The target is the ribonuclease P protein component.

Target sequence: MKRRYRLSRSRDFDAVYRQGRSVSTRFLTLHWFPREDDPAGSPRLGLAVPRAVGNAAARNRLKRQLRETWQELAGDVPSGRDYVLVARAGIAEPADTRGHGWLVEQVADVLGKAAA

Starting binder sequence: NEEELTEEERERRRELRVLLREFVRELRRFRKAGKITDEQEEEIADALKDAFGNPAAVESARDAYNFAKGFLRVMLKREVAEEILRRVYRKVFQ

Co-folded model of the target and the binder:
Amino acid sequence: MKRRYRLSRSRDFDAVYRQGRSVSTRFLTLHWFPREDDPAGSPRLGLAVPRAVGNAAARNRLKRQLRETWQELAGDVPSGRDYVLVARAGIAEPADTRGHGWLVEQVADVLGKAAA
Amino acid sequence: NEEELTEEERERRRELRVLLREFVRELRRFRKAGKITDEQEEEIADALKDAFGNPAAVESARDAYNFAKGFLRVMLKREVAEEILRRVYRKVFQ
Repeated sequence: MKRRYRLSRSRDFDAVYRQGRSVSTRFLTLHWFPREDDPAGSPRLGLAVPRAVGNAAARNRLKRQLRETWQELAGDVPSGRDYVLVARAGIAEPADTRGHGWLVEQVADVLGKAAA
Repeated sequence: NEEELTEEERERRRELRVLLREFVRELRRFRKAGKITDEQEEEIADALKDAFGNPAAVESARDAYNFAKGFLRVMLKREVAEEILRRVYRKVFQ
């Protein structure tokens, strides 16, 4: 893919530093970092569900659903890394109406993009 | 020897609680100073509580600190994340 602009020294470095390695889908952003002190360690998950996703009850429900989904997929997640999964606005409505299987597909999709 | 494993888990949980407390204190300090938002404070504190509340997932306080490092770097500007991390490191590991 052709680059759209050149990196500037300060702004582009701050963006790369903050995000680390990352990929996004419509509903999720996944970041990951090596566990430098434990390269064989189990993958660990940190979740962020911003207020734009919904009220506190909706966000807590989604965090629980995402942890359960992550646990189901953990066998396919590379070890030796920490992950931060960030929900994006718009995910709550289809998670409610389409259910668990839809959410598994969303997490699997972002994991598949990270493996590419 | 289950009792020794239980005692080891209790000690690890205590160490993680100390580390979490120092992170929460620094996050609050930076929020009061206007350097992070209340949403950033809330999301980071919640994520660390979840991670540190599962001592089987982390092997030590240093291991837990390294997990927190990645999360703060995602959520905060570089200079702010590094300052919080430095202050917590100094207070816990010196």

Every structure and binding outcome here is a prediction; none has been measured.

## Variant 1: D38Q

Asp38, in binder helix 2, forms a salt bridge with target Arg51. If D38Q were made, binding would probably be severely compromised. Gln38 finds no steady partner, the binder shifts, and its Glu39 and Glu43 lose hydrogen bonds to the target backbone. The charge pair may help hold this pose.

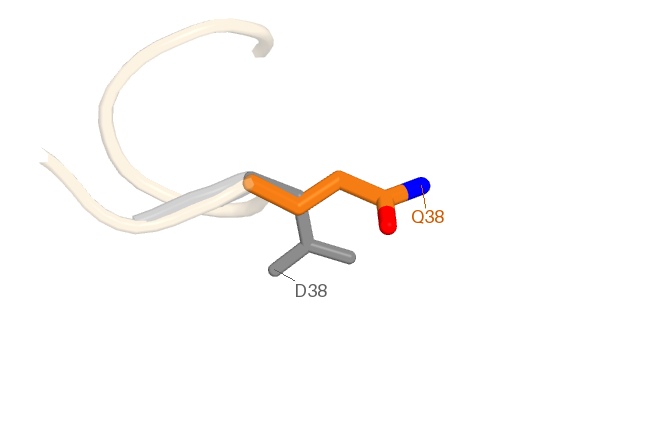
D38Q, with the old binder laid onto the new pose; close-ups show old side chains in gray, new ones in orange and any target residues in blue. Here and below, any dashes link polar atoms that lie close in one sampled model; only those that persist from model to model count as bonds in the text.

## Variant 2: E41Y/N66S/E82R

Binder Glu41 has no steady contact, Asn66 grazes target Asp37 and Asp82, and Glu82 rests against target Tyr17. If E41Y/N66S/E82R is made, binding is likely to be poorer. Ser66 makes only glancing contacts, and neither Tyr41 nor Arg82 engages the target. No single replacement can be blamed.

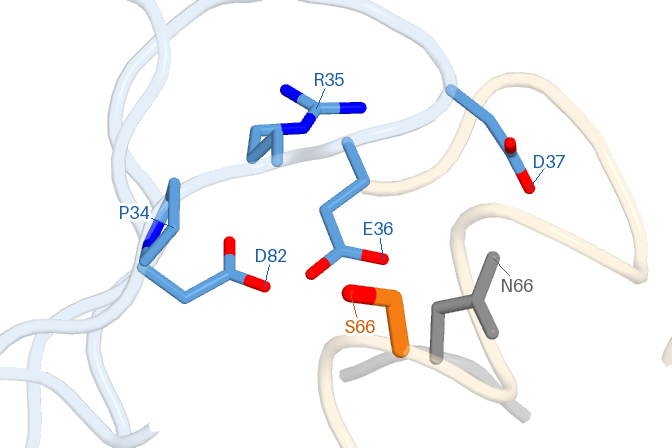
N66S with target residues Pro34 to Asp37 and Asp82.

## Variant 3: G70M/F71Q/L76E

Phe71, in binder helix 3, lies against target Gly46, Leu47 and Val84, while Gly70 and Leu76 brush target Phe33 and Arg18, respectively. Benchmarked against the current lead, still the starting design, G70M/F71Q/L76E ranks far lower for predicted binding. No reliable pose emerges. Losing the hydrophobic ring against the target's strands is one plausible cause.

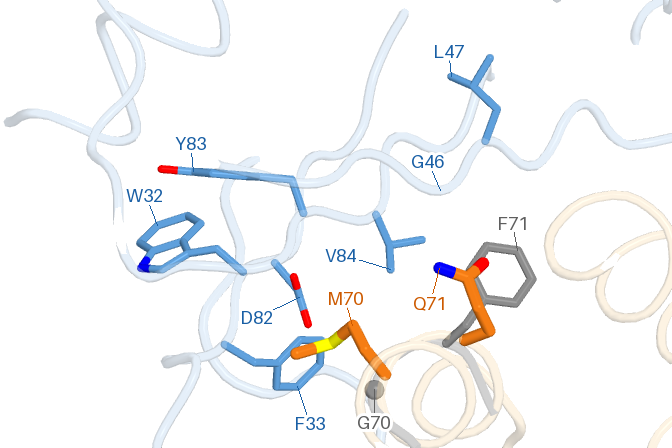
G70M/F71Q laid onto the earlier pose, near target Phe33, Gly46, Leu47 and Val84.

## Variant 4: E59R/N66Q/V74I

Binder Val74 nestles against target His31, Phe33 and Val84; Glu59 has no steady partner, and Asn66 only marginal ones. Once E59R/N66Q/V74I is made, the modelled interaction is essentially preserved. Ile74 keeps the same neighbors, suggesting room for a slightly larger hydrophobic group. Arg59 pairs with target Asp38 and Gln66 skims target Glu36. The set is not kept.

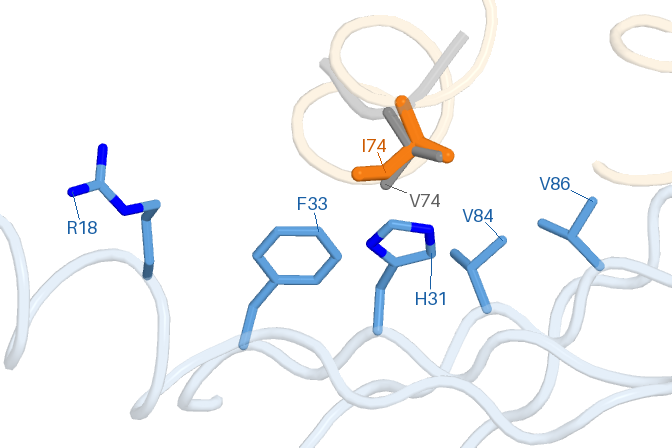
V74I with target His31, Phe33 and Val84.

## Variant 5: L76F

Leu76, in a binder loop, just reaches target Arg18. Predicted binding after L76F is weaker. Phe76 makes no lasting contact, and the distant binder Glu43 loses its bonds to target Val49 and Lys63, leaning on Pro50 instead. The bulkier ring may subtly alter how the binder sits.

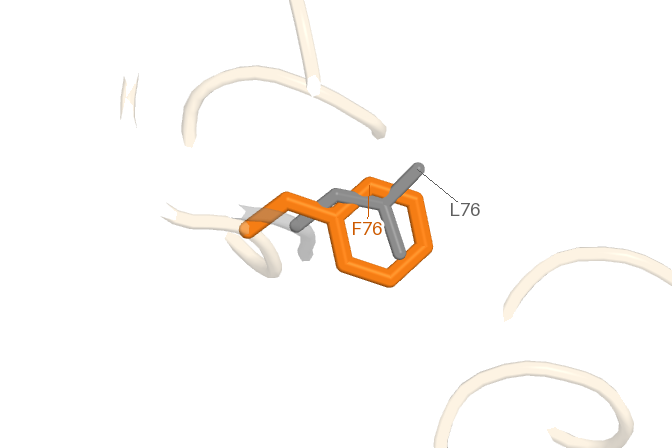
L76F, with no target residue near enough to draw.

## Variant 6: R62N/V74D

Binder Arg62 grazes target Asp37, while Val74 covers target His31, Phe33 and Val84. After R62N/V74D, the expected affinity is far lower. The binder cannot be placed with confidence. The likelier cause is Asp74, since burying a carboxylate against a largely nonpolar surface strips it of water without compensation.

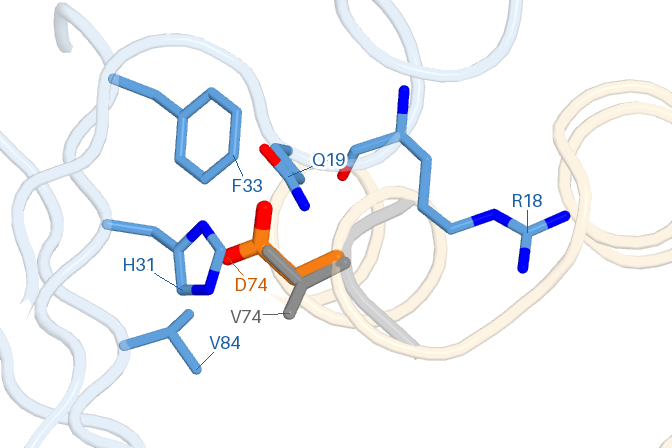
V74D laid onto the earlier pose, near target His31, Phe33 and Val84.

## Variant 7: E82G

Glu82, in binder helix 4, leans on target Tyr17. If E82G were made, binding would probably be largely untouched. Glycine gives up the contact, which therefore seems dispensable and is unlikely to explain variant 2 by itself. The current lead stays.

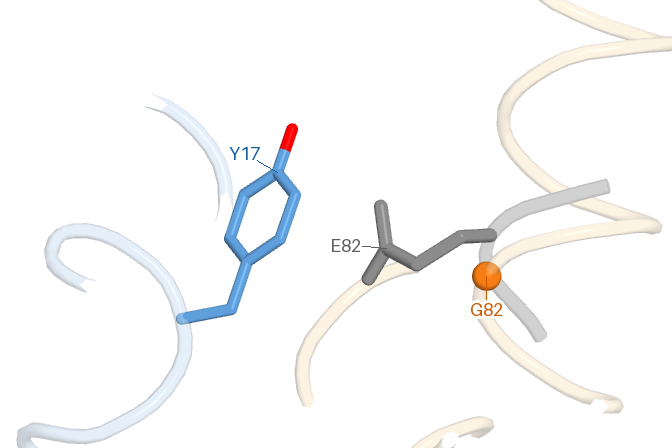
E82G with target Tyr17.

## Variant 8: E42L/E43Q/D46W

Binder Glu42 forms salt bridges with target Arg51 and Arg59, as Glu43 and Asp46 do with target Lys63. Glu43 also hydrogen bonds to the backbone of target Val49. If E42L/E43Q/D46W is made, binding is likely to be poorer. Gln43 keeps the backbone bond and Trp46 lies along Lys63, but Leu42 scarcely reaches the arginines. With these salt bridges gone, helix 2 probably complements the basic surface less well.

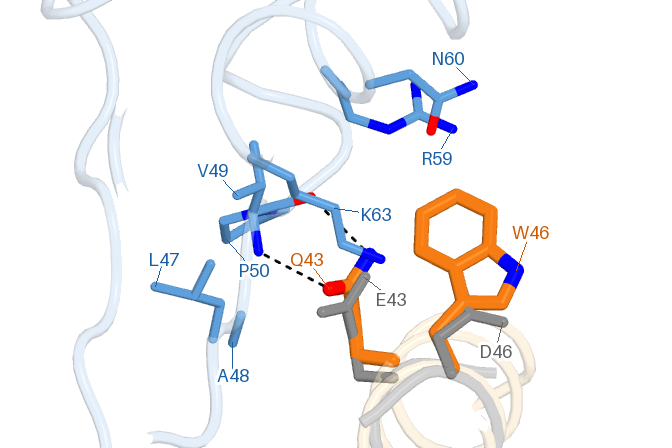
E43Q/D46W with target Val49, Arg59 and Lys63.

## Variant 9: G70N

Binder Gly70 makes only slight contact with target Phe33. Against the current lead, G70N ranks higher for predicted binding. Asn70 settles against Phe33 and hydrogen bonds to target Asp82, so a small amide appears to suit this border between aromatic and charged surface. This variant becomes the current lead.

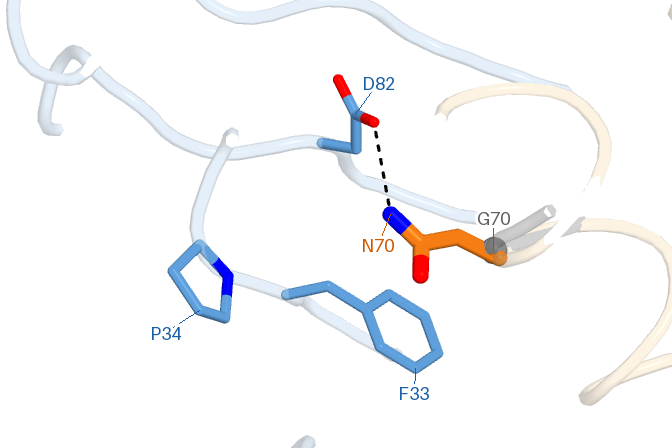
G70N with target Phe33, Pro34 and Asp82.

## Variant 10: R73W/R78M

Binder Arg73 skims target Tyr17, Arg18 and Gln19, and Arg78 rests on target Phe13 and Tyr17. Once R73W/R78M is made, the computed interaction remains much as in the current lead, which stays. Both new side chains lie against target Arg18, and Met78 also meets target Asp14. This region seems to accept alternative packing.

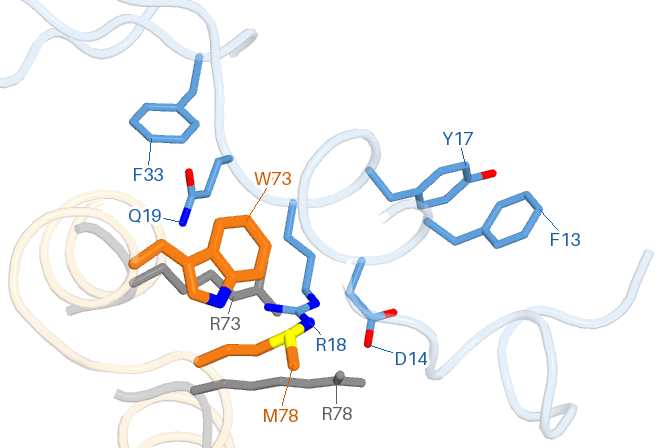
R73W/R78M with target Phe13, Asp14, Tyr17 and Arg18.

## Variant 11: N66R/R73I/R78M

Binder Asn66 hydrogen bonds to target Asp37, while Arg73 and Arg78 sit beside target Tyr17. Predicted binding after N66R/R73I/R78M is much weaker. Arg66 forms a salt bridge with Asp37 and Ile73 reaches target Val16 and Phe33, but Met78 disengages, and binder Glu39, Glu43 and Asp63 lose contacts. Met78 is tolerated in variant 10, so suspicion falls on the other replacements or the combination.

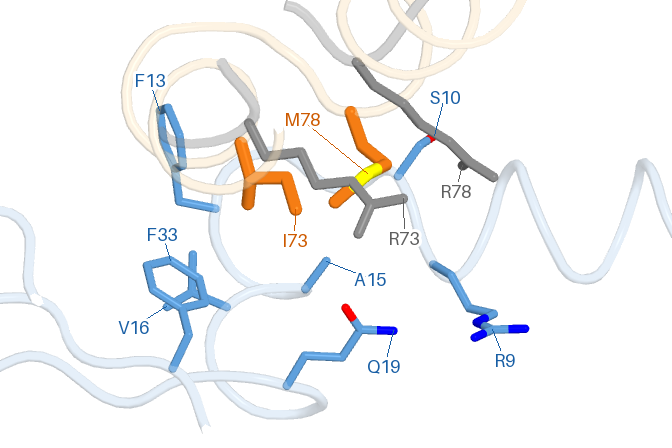
R73I/R78M with target Phe13, Val16 and Phe33.

## Variant 12: E43R

Binder Glu43 bonds to the backbone of target Val49 and pairs with target Lys63. After E43R, the predicted affinity is far lower. The pose shifts, Arg43 merely brushes target Ala48, Pro50 and Val86, and binder Glu39 releases target Pro50 and Arg51. A long, positive side chain probably fits badly beside Lys63.

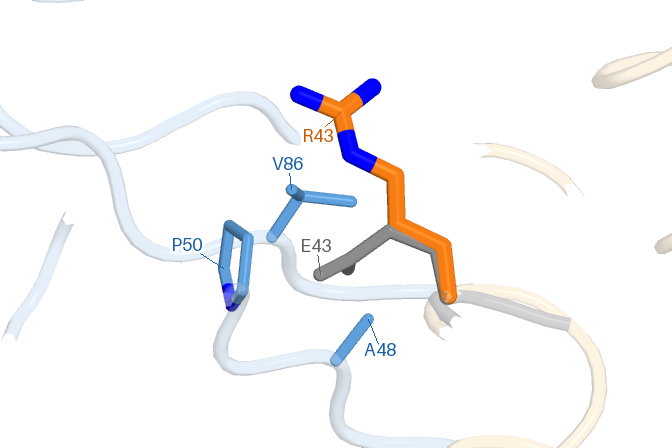
E43R with target Ala48, Pro50 and Val86, the old binder laid onto the new pose.

## Variant 13: V74E

Binder Val74 still sits against target His31, Phe33 and Val84. If V74E were made, binding would probably be badly compromised. No dependable pose is found. This single replacement supports the inference from variant 6 that the patch rejects an acidic group.

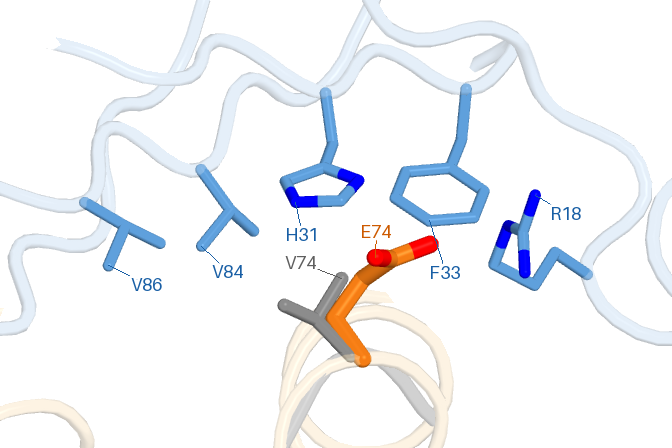
V74E laid onto the earlier pose, near target His31, Phe33 and Val84.

## Variant 14: F71S/R78L

Binder Phe71 covers target Gly46, Leu47 and Val84, and Arg78 meets target Phe13 and Tyr17. If F71S/R78L is made, binding is likely to be far poorer. Leu78 retains Tyr17, but Ser71 hardly reaches Val84, and binder Glu39, Glu43 and Asp63 lose contacts. As in variant 3, lost hydrophobic bulk at position 71 is a likely cause, though not an isolated one.

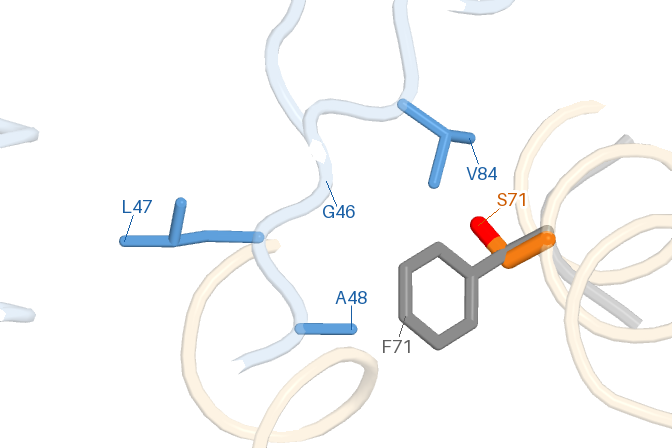
F71S with target Gly46, Leu47, Ala48 and Val84.

## Variant 15: V58F/E59R

In the binder loop before helix 3, Val58 grazes target Arg44, and Glu59 sits near the like charge of target Asp38. Benchmarked against the current lead, V58F/E59R ranks higher for predicted binding and is carried forward. Phe58 lies against Arg44, while Arg59 pairs with target Asp38 and hydrogen bonds to the backbone of target Asp37. Aromatic packing on arginine and relief of repulsion could both help, although Arg59 brings no net gain within variant 4.

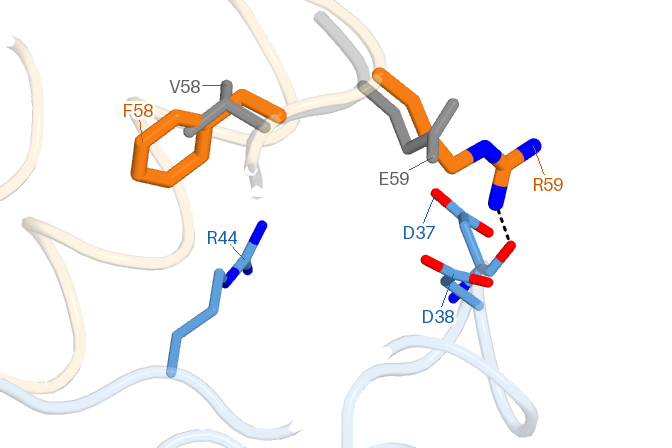
V58F/E59R with target Asp37, Asp38 and Arg44.

## Variant 16: R59T

Binder Arg59 engages target Asp37 and Asp38. Modelled binding after R59T is about the same. Thr59 touches Asp38 without a salt bridge, and binder Asp63 regains one with target Arg35. Positive charge at position 59 thus seems optional, and the preceding gain may owe more to Phe58 or to removing glutamate. The current lead keeps Arg59.

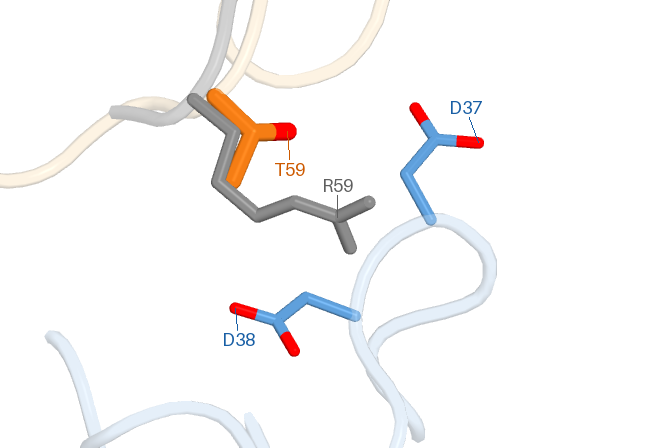
R59T with target Asp37 and Asp38.

## Variant 17: E43I/P55V/N70G

Binder Glu43 bonds to target Val49 and Lys63, Pro55 has no steady contact, and Asn70 rests on target Phe33. After E43I/P55V/N70G, the predicted affinity is higher, making this the current lead. Ile43 meets target Val86, Val55 stays unengaged, and Gly70 only skims Phe33. The pose shifts, with binder Glu42 gaining contacts at target Pro50 and Arg51 as binder Asp38 and Glu39 release Arg51. Hydrophobic packing at position 43 may favor this arrangement, but the individual contributions cannot be separated.

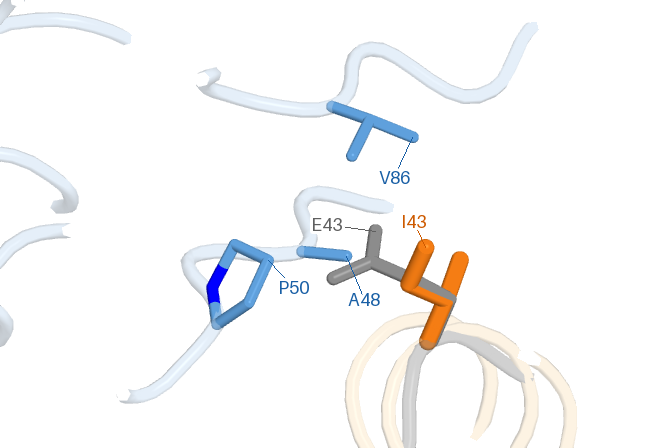
E43I with target Ala48, Pro50 and Val86, the old binder laid onto the new pose.

## Variant 18: F71I/R73P/K77R

Binder Phe71 now covers target His31, Phe33 and Val84; Arg73 rests on target Tyr17, which Lys77 just reaches. Once F71I/R73P/K77R is made, the predicted interaction is roughly preserved, and the current lead stays. Ile71 lies against target Trp32, Asp82, Tyr83 and Val84, while Pro73 and Arg77 lack steady partners. Position 71 apparently needs hydrophobicity more than a ring.

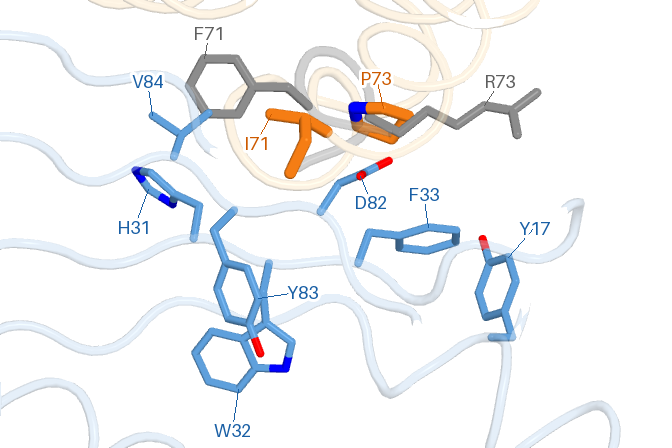
F71I/R73P with target Tyr17, His31 to Phe33, and Asp82 to Val84.

## What this target wants from a binder

The best design overall is variant 17, which differs from the start by E43I/P55V/V58F/E59R. It ranks far above the start for predicted binding, with a confidently modelled interface.

Final sequence: NEEELTEEERERRRELRVLLREFVRELRRFRKAGKITDEQEEIIADALKDAFGNVAAFRSARDAYNFAKGFLRVMLKREVAEEILRRVYRKVFQ

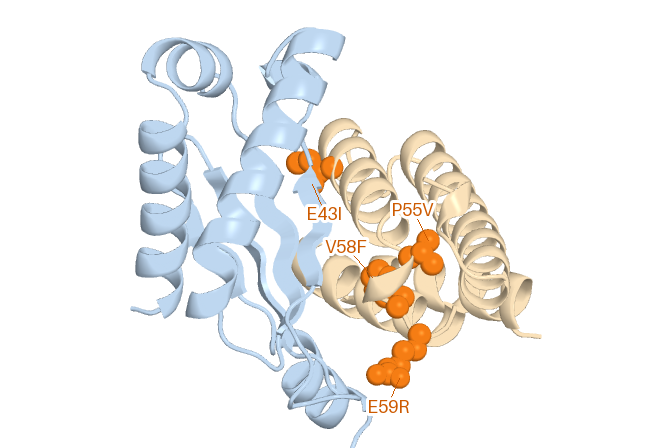
The final complex, with the target pale blue, the binder pale orange and side chains that differ from the start as orange spheres.

The predictions favor a hydrophobic face on binder helix 3, where Phe67, Phe71, Val74 and Met75 cover the target strands around His31, Phe33 and Val84. Isoleucine is tolerated at binder positions 71 and 74, whereas every variant with a polar residue at 71 or an acid at 74 fares far worse. At position 70, asparagine helps when introduced alone, yet the best design manages with glycine.

On binder helix 2, they favor acids facing the target's basic residues: Glu42 with Arg51, Asp46 with Lys63, and Asp50 with Arg67. Binder Asp38 matters in the starting pose, though its salt bridge is absent from the final one. Position 43 accepts glutamate paired with Lys63 or, in the best design, isoleucine against Val86. Arginine there is disfavored, as is replacing the acids at 42, 43 and 46 together.

At the edges, the predictions favor an aromatic residue at binder position 58 against target Arg44, combined with arginine or threonine at 59 beside target Asp38. Binder positions 73, 78 and 82 tolerate some replacements, though not in every combination. Phenylalanine at 76 is best avoided, a reminder that even a position with little direct contact can weaken predicted binding.